Substitutions in a nanobody designed against UPF0045 protein CPE1503

The target was the bacterial UPF0045 protein CPE1503.

Target sequence: MDTCNVSLQILPSVEDSRLYEVVDKVIEYIESTGVKFEVGPMETTMEGKIDDLLEIVKKSQEICIEEGAGRVISIVKIDYKKGGVTMDEKVGKYR

Starting nanobody (VHH), numbered sequentially along the chain: EVQLVESGGGVVQPGGSLRLSCAASGFTFGKVNDYWYRQAAGIERELIAAIFRSGFKYYVDSVKGRFTISRDNSENTMYLQMNSLRAEDTGLYYCARGEYRGGHRYGGVPKIWGQGTLVTVSS

Predicted structure:
């Protein structure tokens, strides 16, 4: 399968004081998967095979629920192209 | 110099238990994420458990409820308690160290690994 980019902004319904704690656990999980990723101020962008990245999105929501969220909204953007795309070809020149 | 040394592997019957240990030198567990991976024959290494810098613990579904990751900072040792072992748990078990996150871009599997300890589950 071709490499794609998937961004995730995860929005768990938890007490305000716990918001960043829960989001940080999702980011820790993403790190543990070994995918290439970049943490931004609004979202985390991942790079890999679409099925792997969507499984990460699904598991990220489950983590939020396990951490006590009453509801989770996930905002996902997918950049998919035959022949593949990478984050570096988009933003490498700015680094 | 950073080193990880696994121990505690062996041959065990289905339903049995083993406790794996990972001794660290050159660094202290808990400063970055710490992981257990396993590798069955013909398969790439797979993450099975993590204890994150935050203290948050993660397990893949196939071991959740059966395996417990922990660490003892006074002994600088990480453990994997494996209960209710099954034949499919057979493989080489590696501890691994995450990288320090000094920026916002990351990628790849851990670069610091132990040599592995073999677990064989057979009757």
């Amino acid at each position: 399968m071709d490499t794609c980019n998937v961004s995730l902004q995860i929005l768990p319904s938890v007490e305000d004081s716990r918001l960043y704690e829960v989001v940080d656990k999702v980011i820790e999980y993403i790190e543990s998967t070994g995918v290439k990723f970049e943490v931004g101020p609004m979202e985390t962008t991942m790079e890999g095979k679409i099925d792997d990245l969507l499984e990460i999105v699904k598991k990220s929501q489950e983590i939020c629920i396990e951490e006590g969220a009453g509801r989770v909204i996930s905002i996902v953007k997918i950049d998919y192209k035959k022949g593949g795309v990478t984050m570096d070809e988009k933003v490498g020149k700015y680094r | 110099e950073v080193q990880l040394v696994e121990s505690g592997g062996g041959v065990v019957q289905p339903g049995g238990s083993l406790r794996l240990s990972c001794a660290a030198s050159g660094f202290t567990f808990g400063k970055v994420n710490d992981y257990w991976y396993r590798q069955a024959a013909g398969i790439e290494r797979e993450l099975i458990a993590a204890i994150f810098r935050s203290g948050f613990k993660y397990y893949v579904d196939s071991v959740k409820g059966r395996f417990t990751i922990s660490r003892d900072n006074s002994e600088n040792t990480m453990y994997l308690q494996m209960n209710s072992l099954r034949a499919e748990d057979t493989g080489l078990y590696y501890c691994a160290r995450g990288e320090y996150r000094g920026g916002h871009r990351y990628g790849g599997v851990p670069k610091i690994w132990g040599q592995g300890t073999l677990v064989t589950v057979s009757s």

Every structure and outcome below was computed, and none was measured.

The first mutant, R105K/G108F in the binder's CDR3, ranked far lower than the starting design, which remained the parent sequence. R105 had rested against target E38 and R95, despite sharing the latter's charge, and G108 had made a backbone hydrogen bond with target G34. The mutant could not be placed reliably on the target, and neither substitution could be blamed individually.

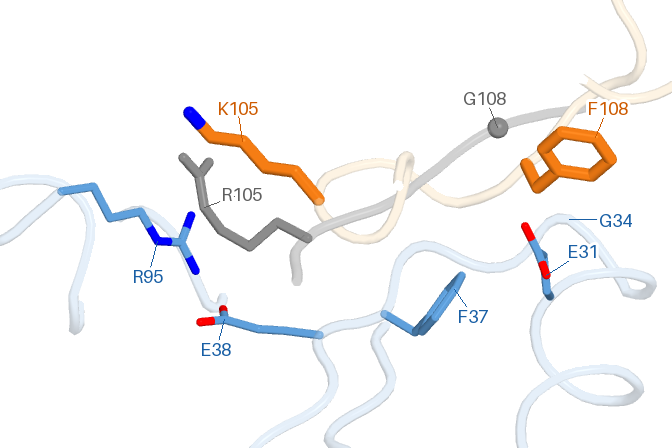
R105K/G108F with target E31, G34, F37, E38 and R95, with old side chains in gray, new ones in orange and target residues in blue. In every panel, a dashed line is a polar contact in that particular model; the description keeps to bonds found in a majority of the models.

F52K/G108H was strongly disfavored by the calculation. In the parent sequence, F52 of CDR2 lay against the target's helical residues E28 and S32, while G108 bonded to the backbone of target G34. No dependable binding arrangement emerged. Losing the aromatic ring, adding bulk at the glycine, or both could have been responsible.

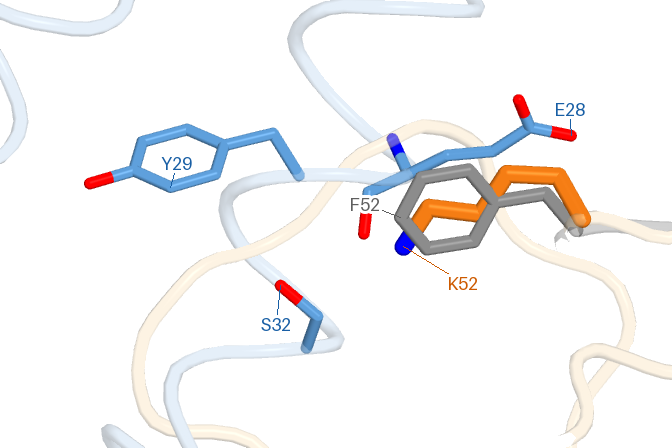
F52K laid onto the earlier design's pose, with target E28, Y29 and S32.

F56W, in CDR2, was predicted to be beneficial. The phenylalanine had contacted target K25 and I63, and the tryptophan kept both while also reaching target E28 and Y29. Its larger ring system probably covered this helical surface more fully. The gain came despite the loss of backbone hydrogen bonds from binder S54 to target E28 and from binder Y106 to target F37, and of packing between binder R105 and target E38. This mutant became the parent sequence.

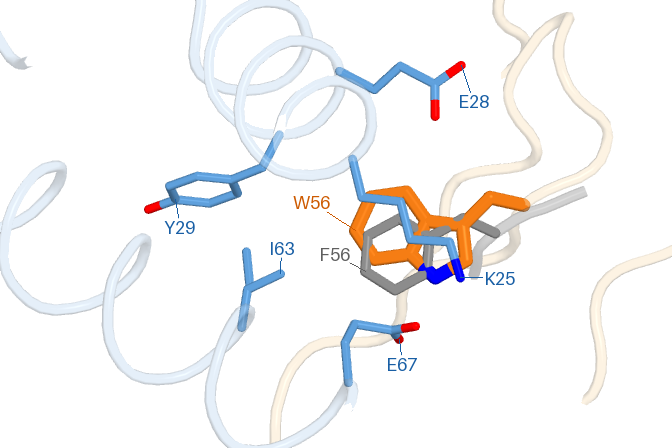
F56W with target K25, E28, Y29, I63 and E67.

With R53H, also in CDR2, the modelled interaction got weaker. R53 formed a salt bridge with target E31 in the new parent sequence, whereas histidine only grazed target E28. Being shorter and mostly uncharged, it was probably a poor partner for the glutamate. A new hydrogen bond from binder W56 to target E67 did not make up the difference, and R53 was retained.

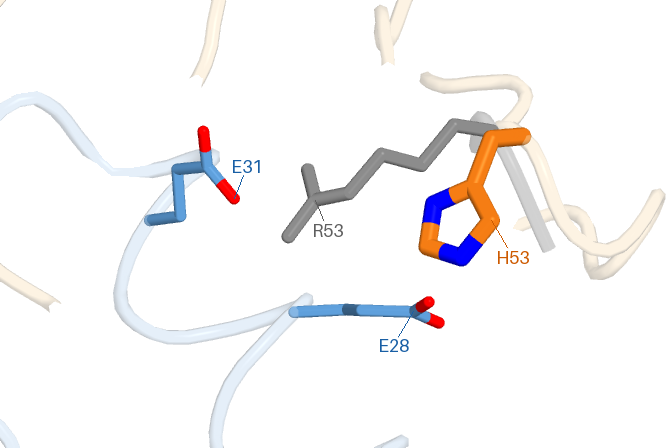
R53H with target E28 and E31.

Y106R, in CDR3, was predicted to be neutral. The tyrosine had no consistent contact, while the arginine lay against target E38 and R95. Binder Y37 also gained a hydrogen bond to the backbone of target S32, and binder G107 paired with the backbone of target F37. Repulsion from the positively charged R95 may have offset these additions. The substitution was not carried forward.

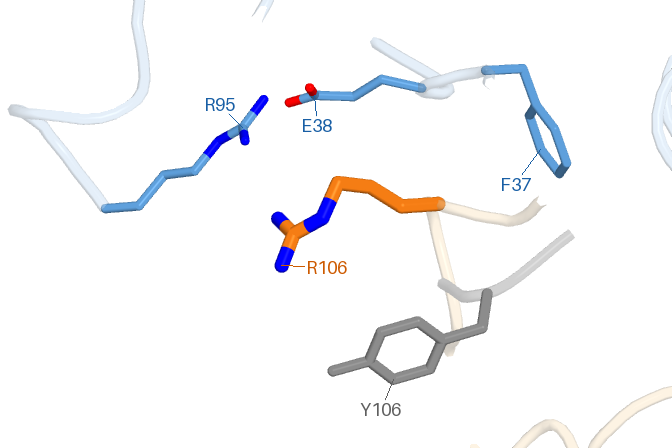
Y106R with target F37, E38 and R95, the old binder laid onto the new pose.

G108S left the ranking about where it was and was not adopted. The glycine lightly touched target G34 and V35, and the serine lightly touched only G34. With so little contact at stake, this CDR3 position appeared to accept a small side chain without profiting from it.

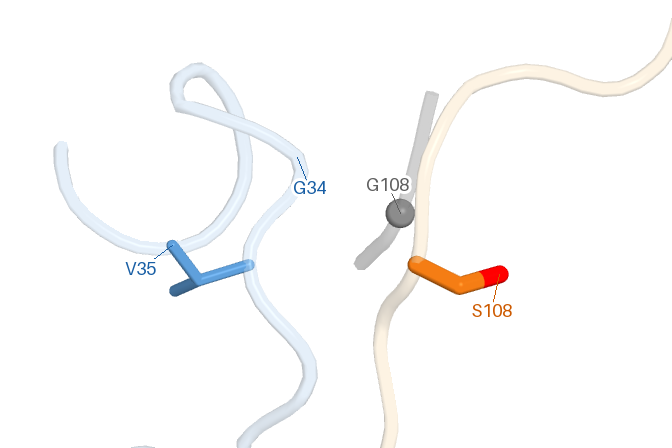
G108S with target G34 and V35.

For Y106R/G108R, the predicted effect was negative. R106 again replaced an unengaged tyrosine and met target E38 and the like-charged R95, and binder G107 again bonded to the backbone of target F37. R108 merely brushed F37, in place of the glycine's faint contacts with target G34 and V35. Since Y106R alone had been neutral, the drop pointed to G108R, at least in this pairing, perhaps through its bulk or the extra positive charge in the loop. The pair was discarded.

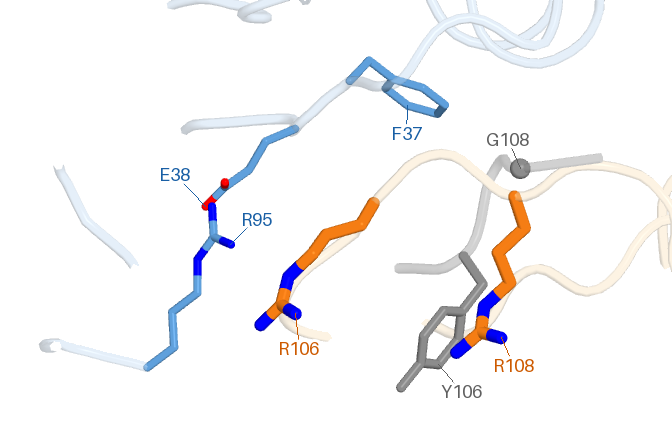
Y106R/G108R with target F37, E38 and R95, the old binder laid onto the new pose.

G103K, in CDR3, was neither favored nor disfavored by the calculation. The glycine had skimmed target F37 and V39, and the lysine found no lasting partner, suggesting that it faced solvent. The backbone bond between binder G107 and target F37 appeared here too, without a net benefit. The parent sequence was unchanged.

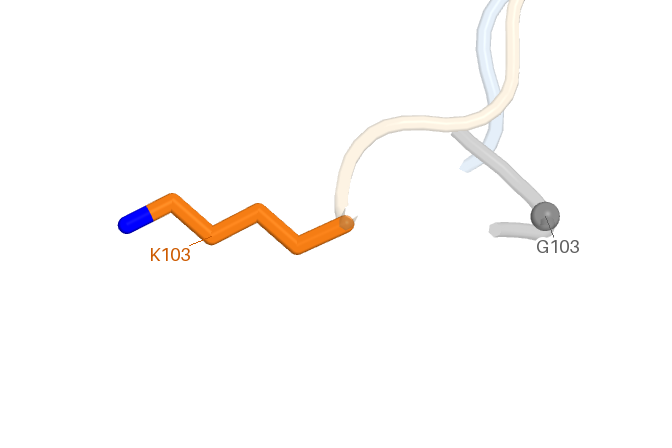
G103K, the old binder laid onto the new pose, with no target residue close enough to be drawn.

F52V ranked lower than the parent sequence and was set aside. Valine kept the ring's contacts with target E28 and S32 and added E31, but the binder shifted. Binder A50 came against target S32, and binder N33 traded its original hydrogen bond to target E31 for packing and a bond to that residue's backbone. Meanwhile binder Y35 lost target S32, and binder W56 lost target K25. The smaller side chain seemed to reach the helix only at the expense of the surrounding aromatic packing.

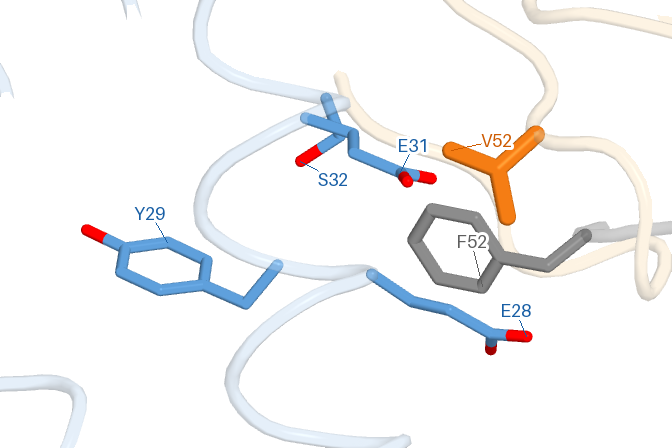
F52V with target E28, Y29, E31 and S32.

F52K on its own was predicted to be strongly deleterious. The packing of F52 on target E28 and S32 gave way to a complex that could not be modelled with confidence. Although lysine might seem a natural partner for E28, this result and the valine result suggested that the site called for a broad, flat nonpolar surface. F52 stayed.

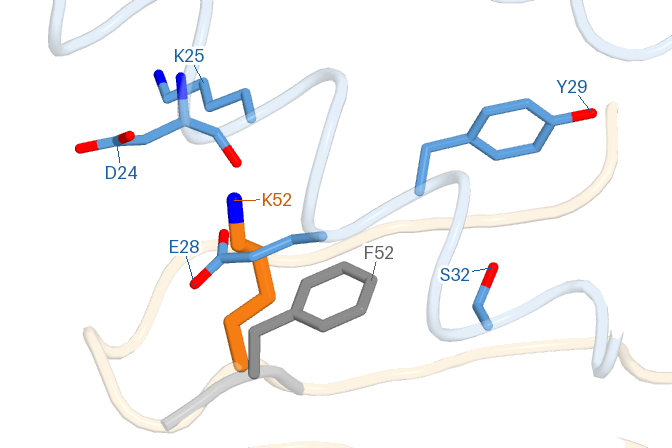
F52K laid onto the earlier design's pose, with target D24, K25, E28, Y29 and S32.

N33R/R53H made the modelled interaction much weaker and was dropped. Both original residues had engaged target E31, N33 from CDR1 by a hydrogen bond and R53 by a salt bridge, and the mutant had no trustworthy placement. The fall was larger than for R53H alone, so N33R appeared to add harm in this background. An arginine at 33 may have been too long to take over the pairing with E31.

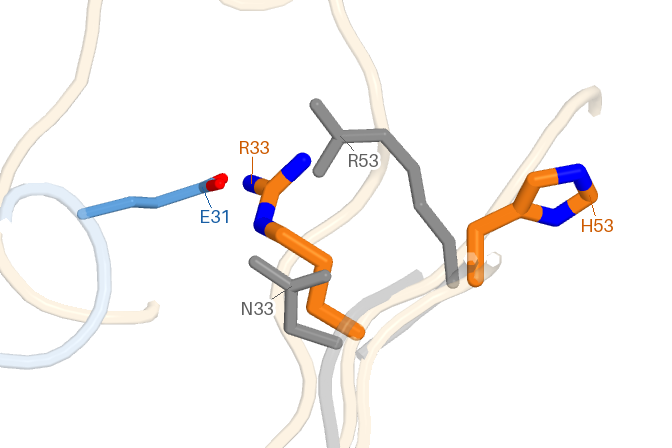
N33R/R53H with target E31.

The calculation strongly disfavored R53L. Leucine could not reproduce the arginine's salt bridge with target E31, and no well-defined complex was predicted. Together with the histidine result, this suggested that a long, positively charged side chain mattered here, and the arginine was kept.

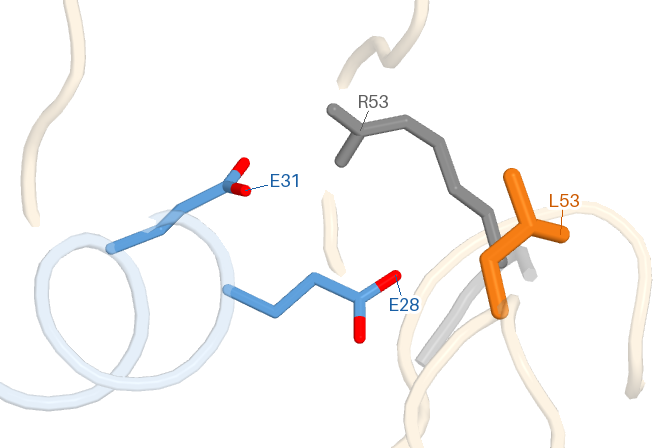
R53L with target E28 and E31.

F52M/G107A ranked far lower and was not kept. F52 had pressed against target E28 and S32, while G107 in CDR3 had only glancing contacts with target E31, G34, V35 and F37. The mutant's position on the target was uncertain. Loss of the ring would fit the other results at 52, but a contribution from the alanine could not be excluded.

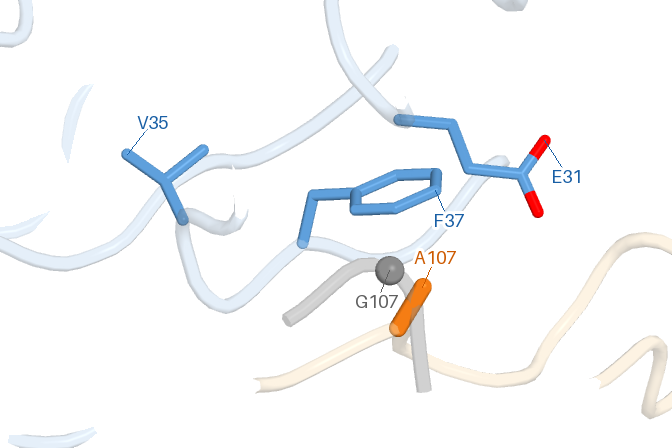
G107A with target E31, V35 and F37.

Y58E, in CDR2, had a large negative predicted effect. The tyrosine had lain against target Y29 and K59, and the glutamate mutant gave no reliable complex. Any attraction to K59 apparently failed to replace the packing that a ring can make against another ring and the aliphatic part of a lysine. Y58 remained in the parent sequence.

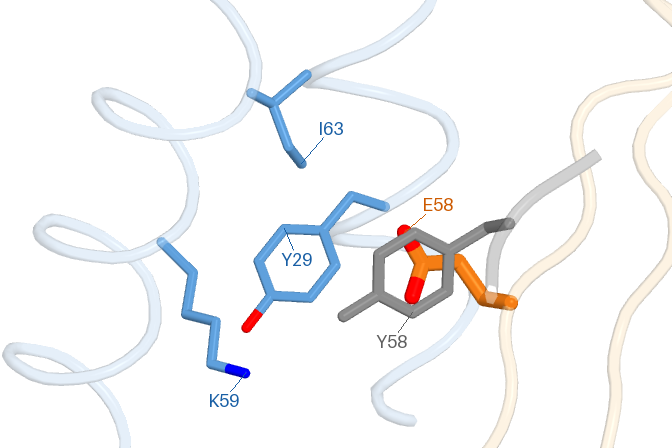
Y58E with target Y29, K59 and I63.

G107R ranked about level with the parent sequence and was not taken forward. The glycine's slight contacts with target E31, G34, V35 and F37 disappeared, and the arginine made no stable ones, although binder Y106 now leaned on target F37. Tolerance of so large a residue suggested that glycine was not essential here, making F52M the likelier cause of the F52M/G107A result.

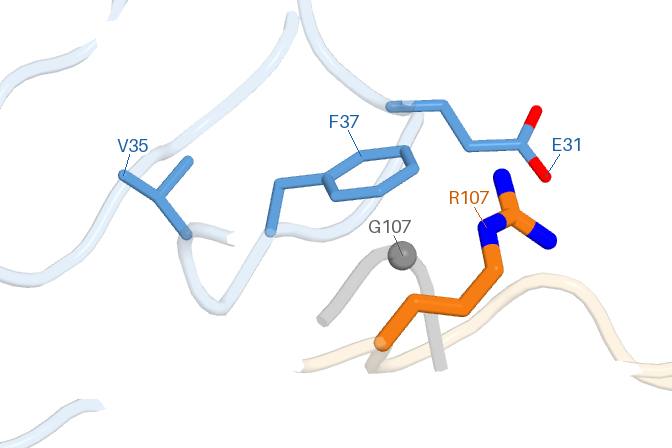
G107R with target E31, V35 and F37.

R105S was predicted to be neutral. It removed a positive charge from the vicinity of target R95, the serine settled against target F37, and binder G108 regained its backbone hydrogen bond with target G34. These changes looked helpful, so the contacts did not explain the lack of improvement. The parent sequence kept R105.

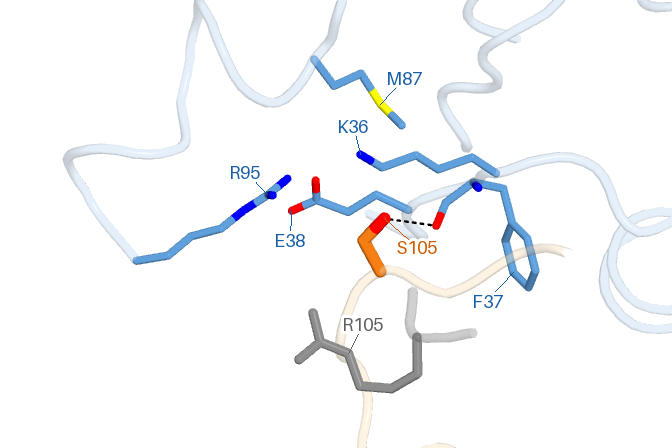
R105S with target K36, F37, E38, M87 and R95.

G30D/K111F, in CDR1 and CDR3 respectively, was favored by the calculation. Position 30 had no persistent target contact before or after, and F111 only just reached target E31, where K111 had made no steady contact. Binder S54 recovered its backbone hydrogen bond to target E28. The direct contacts explained little, though an indirect effect on loop shape or charge was possible, and neither substitution could be credited alone. Both joined F56W in the parent sequence.

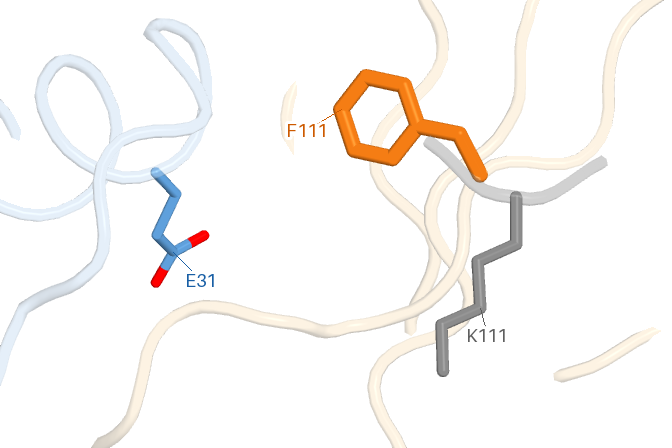
K111F with target E31.

With W56R, the modelled interaction became far weaker. In the parent sequence, the tryptophan spread across target K25, E28, Y29 and I63 and hydrogen-bonded to target E67. Arginine could in principle have paired with the nearby glutamates, yet no convincing complex formed, suggesting that charge could not stand in for the ring's packing. W56 was retained.

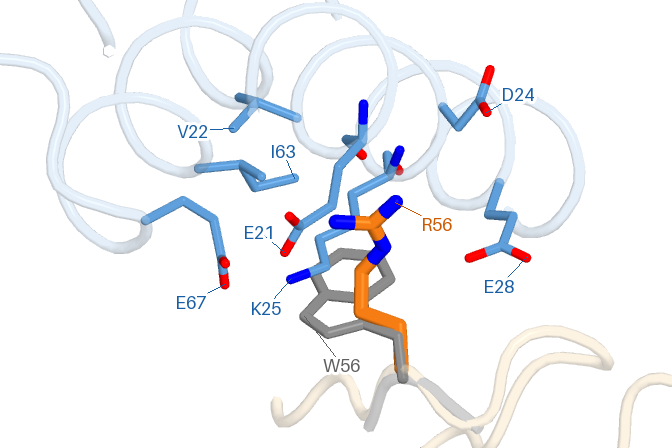
W56R laid onto the earlier design's pose, with target residues including K25, E28, I63 and E67.

W56I was predicted to be highly deleterious and was rejected. The mutant could not be positioned with any certainty. Isoleucine is hydrophobic, but it offered no hydrogen bond donor for target E67 and was probably too small to span target K25, E28, Y29 and I63. Across all the residues tried at 56, a large aromatic face seemed to matter more than hydrophobicity alone.

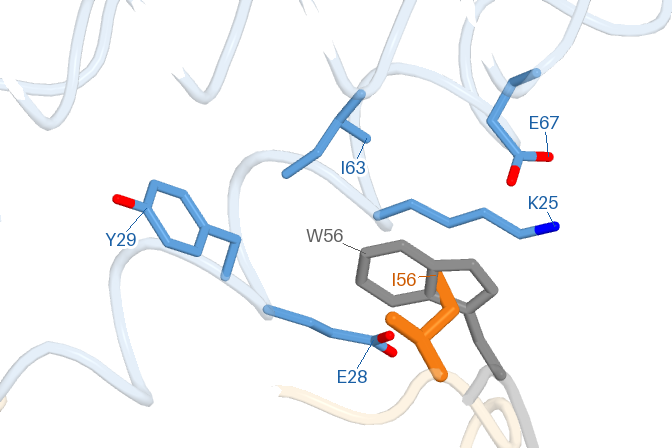
W56I with target K25, E28, Y29, I63 and E67.

The best design overall was G30D/F56W/K111F. It ranked far higher than the starting design, and its interface was predicted with moderate confidence.

Final sequence: EVQLVESGGGVVQPGGSLRLSCAASGFTFDKVNDYWYRQAAGIERELIAAIFRSGWKYYVDSVKGRFTISRDNSENTMYLQMNSLRAEDTGLYYCARGEYRGGHRYGGVPFIWGQGTLVTVSS

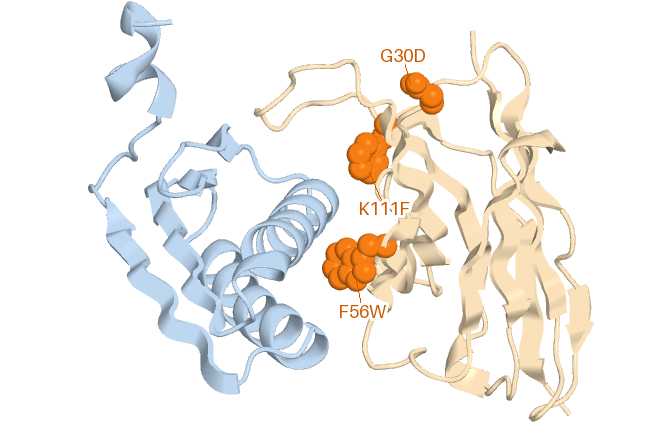
The whole final complex, with the target in pale blue, the binder in pale orange and the substituted side chains D30, W56 and F111 as orange spheres.

For this target, the predictions favored aromatic CDR2 side chains laid across the helices. Tryptophan was the best residue tried at binder position 56, covering target K25, E28, Y29 and I63 and bonding to E67. Phenylalanine was preferred at 52, against target E28 and S32, and tyrosine at 58, against target Y29 and, in the final model, I63. Beside these rings, the predictions favored arginine at 53 and, on less direct evidence, asparagine at 33, both engaging target E31.

Other contacts in the final model were never tested by substitution. Binder Y35 rested on target S32, binder S54 hydrogen-bonded to target E28, and framework residues D61 and K64 formed salt bridges with target K59 and E66 respectively, although D61 also lay near the like-charged E66. CDR3 ran along a target strand, with R105 and G107 making backbone bonds to target V39 and F37, and Y106 lying on target E38. That reliance on backbone may explain why single substitutions at 103 and 105 to 108 were neutral. G30D and K111F were favored as a pair, for no clear structural reason.

The predictions argued against replacing the rings at 52, 56 and 58 with smaller or charged side chains, even where an opposite charge lay nearby on the target, and against giving up the salt bridge at 53. They also suggested avoiding bulky residues at 108, although these were tried only alongside other substitutions.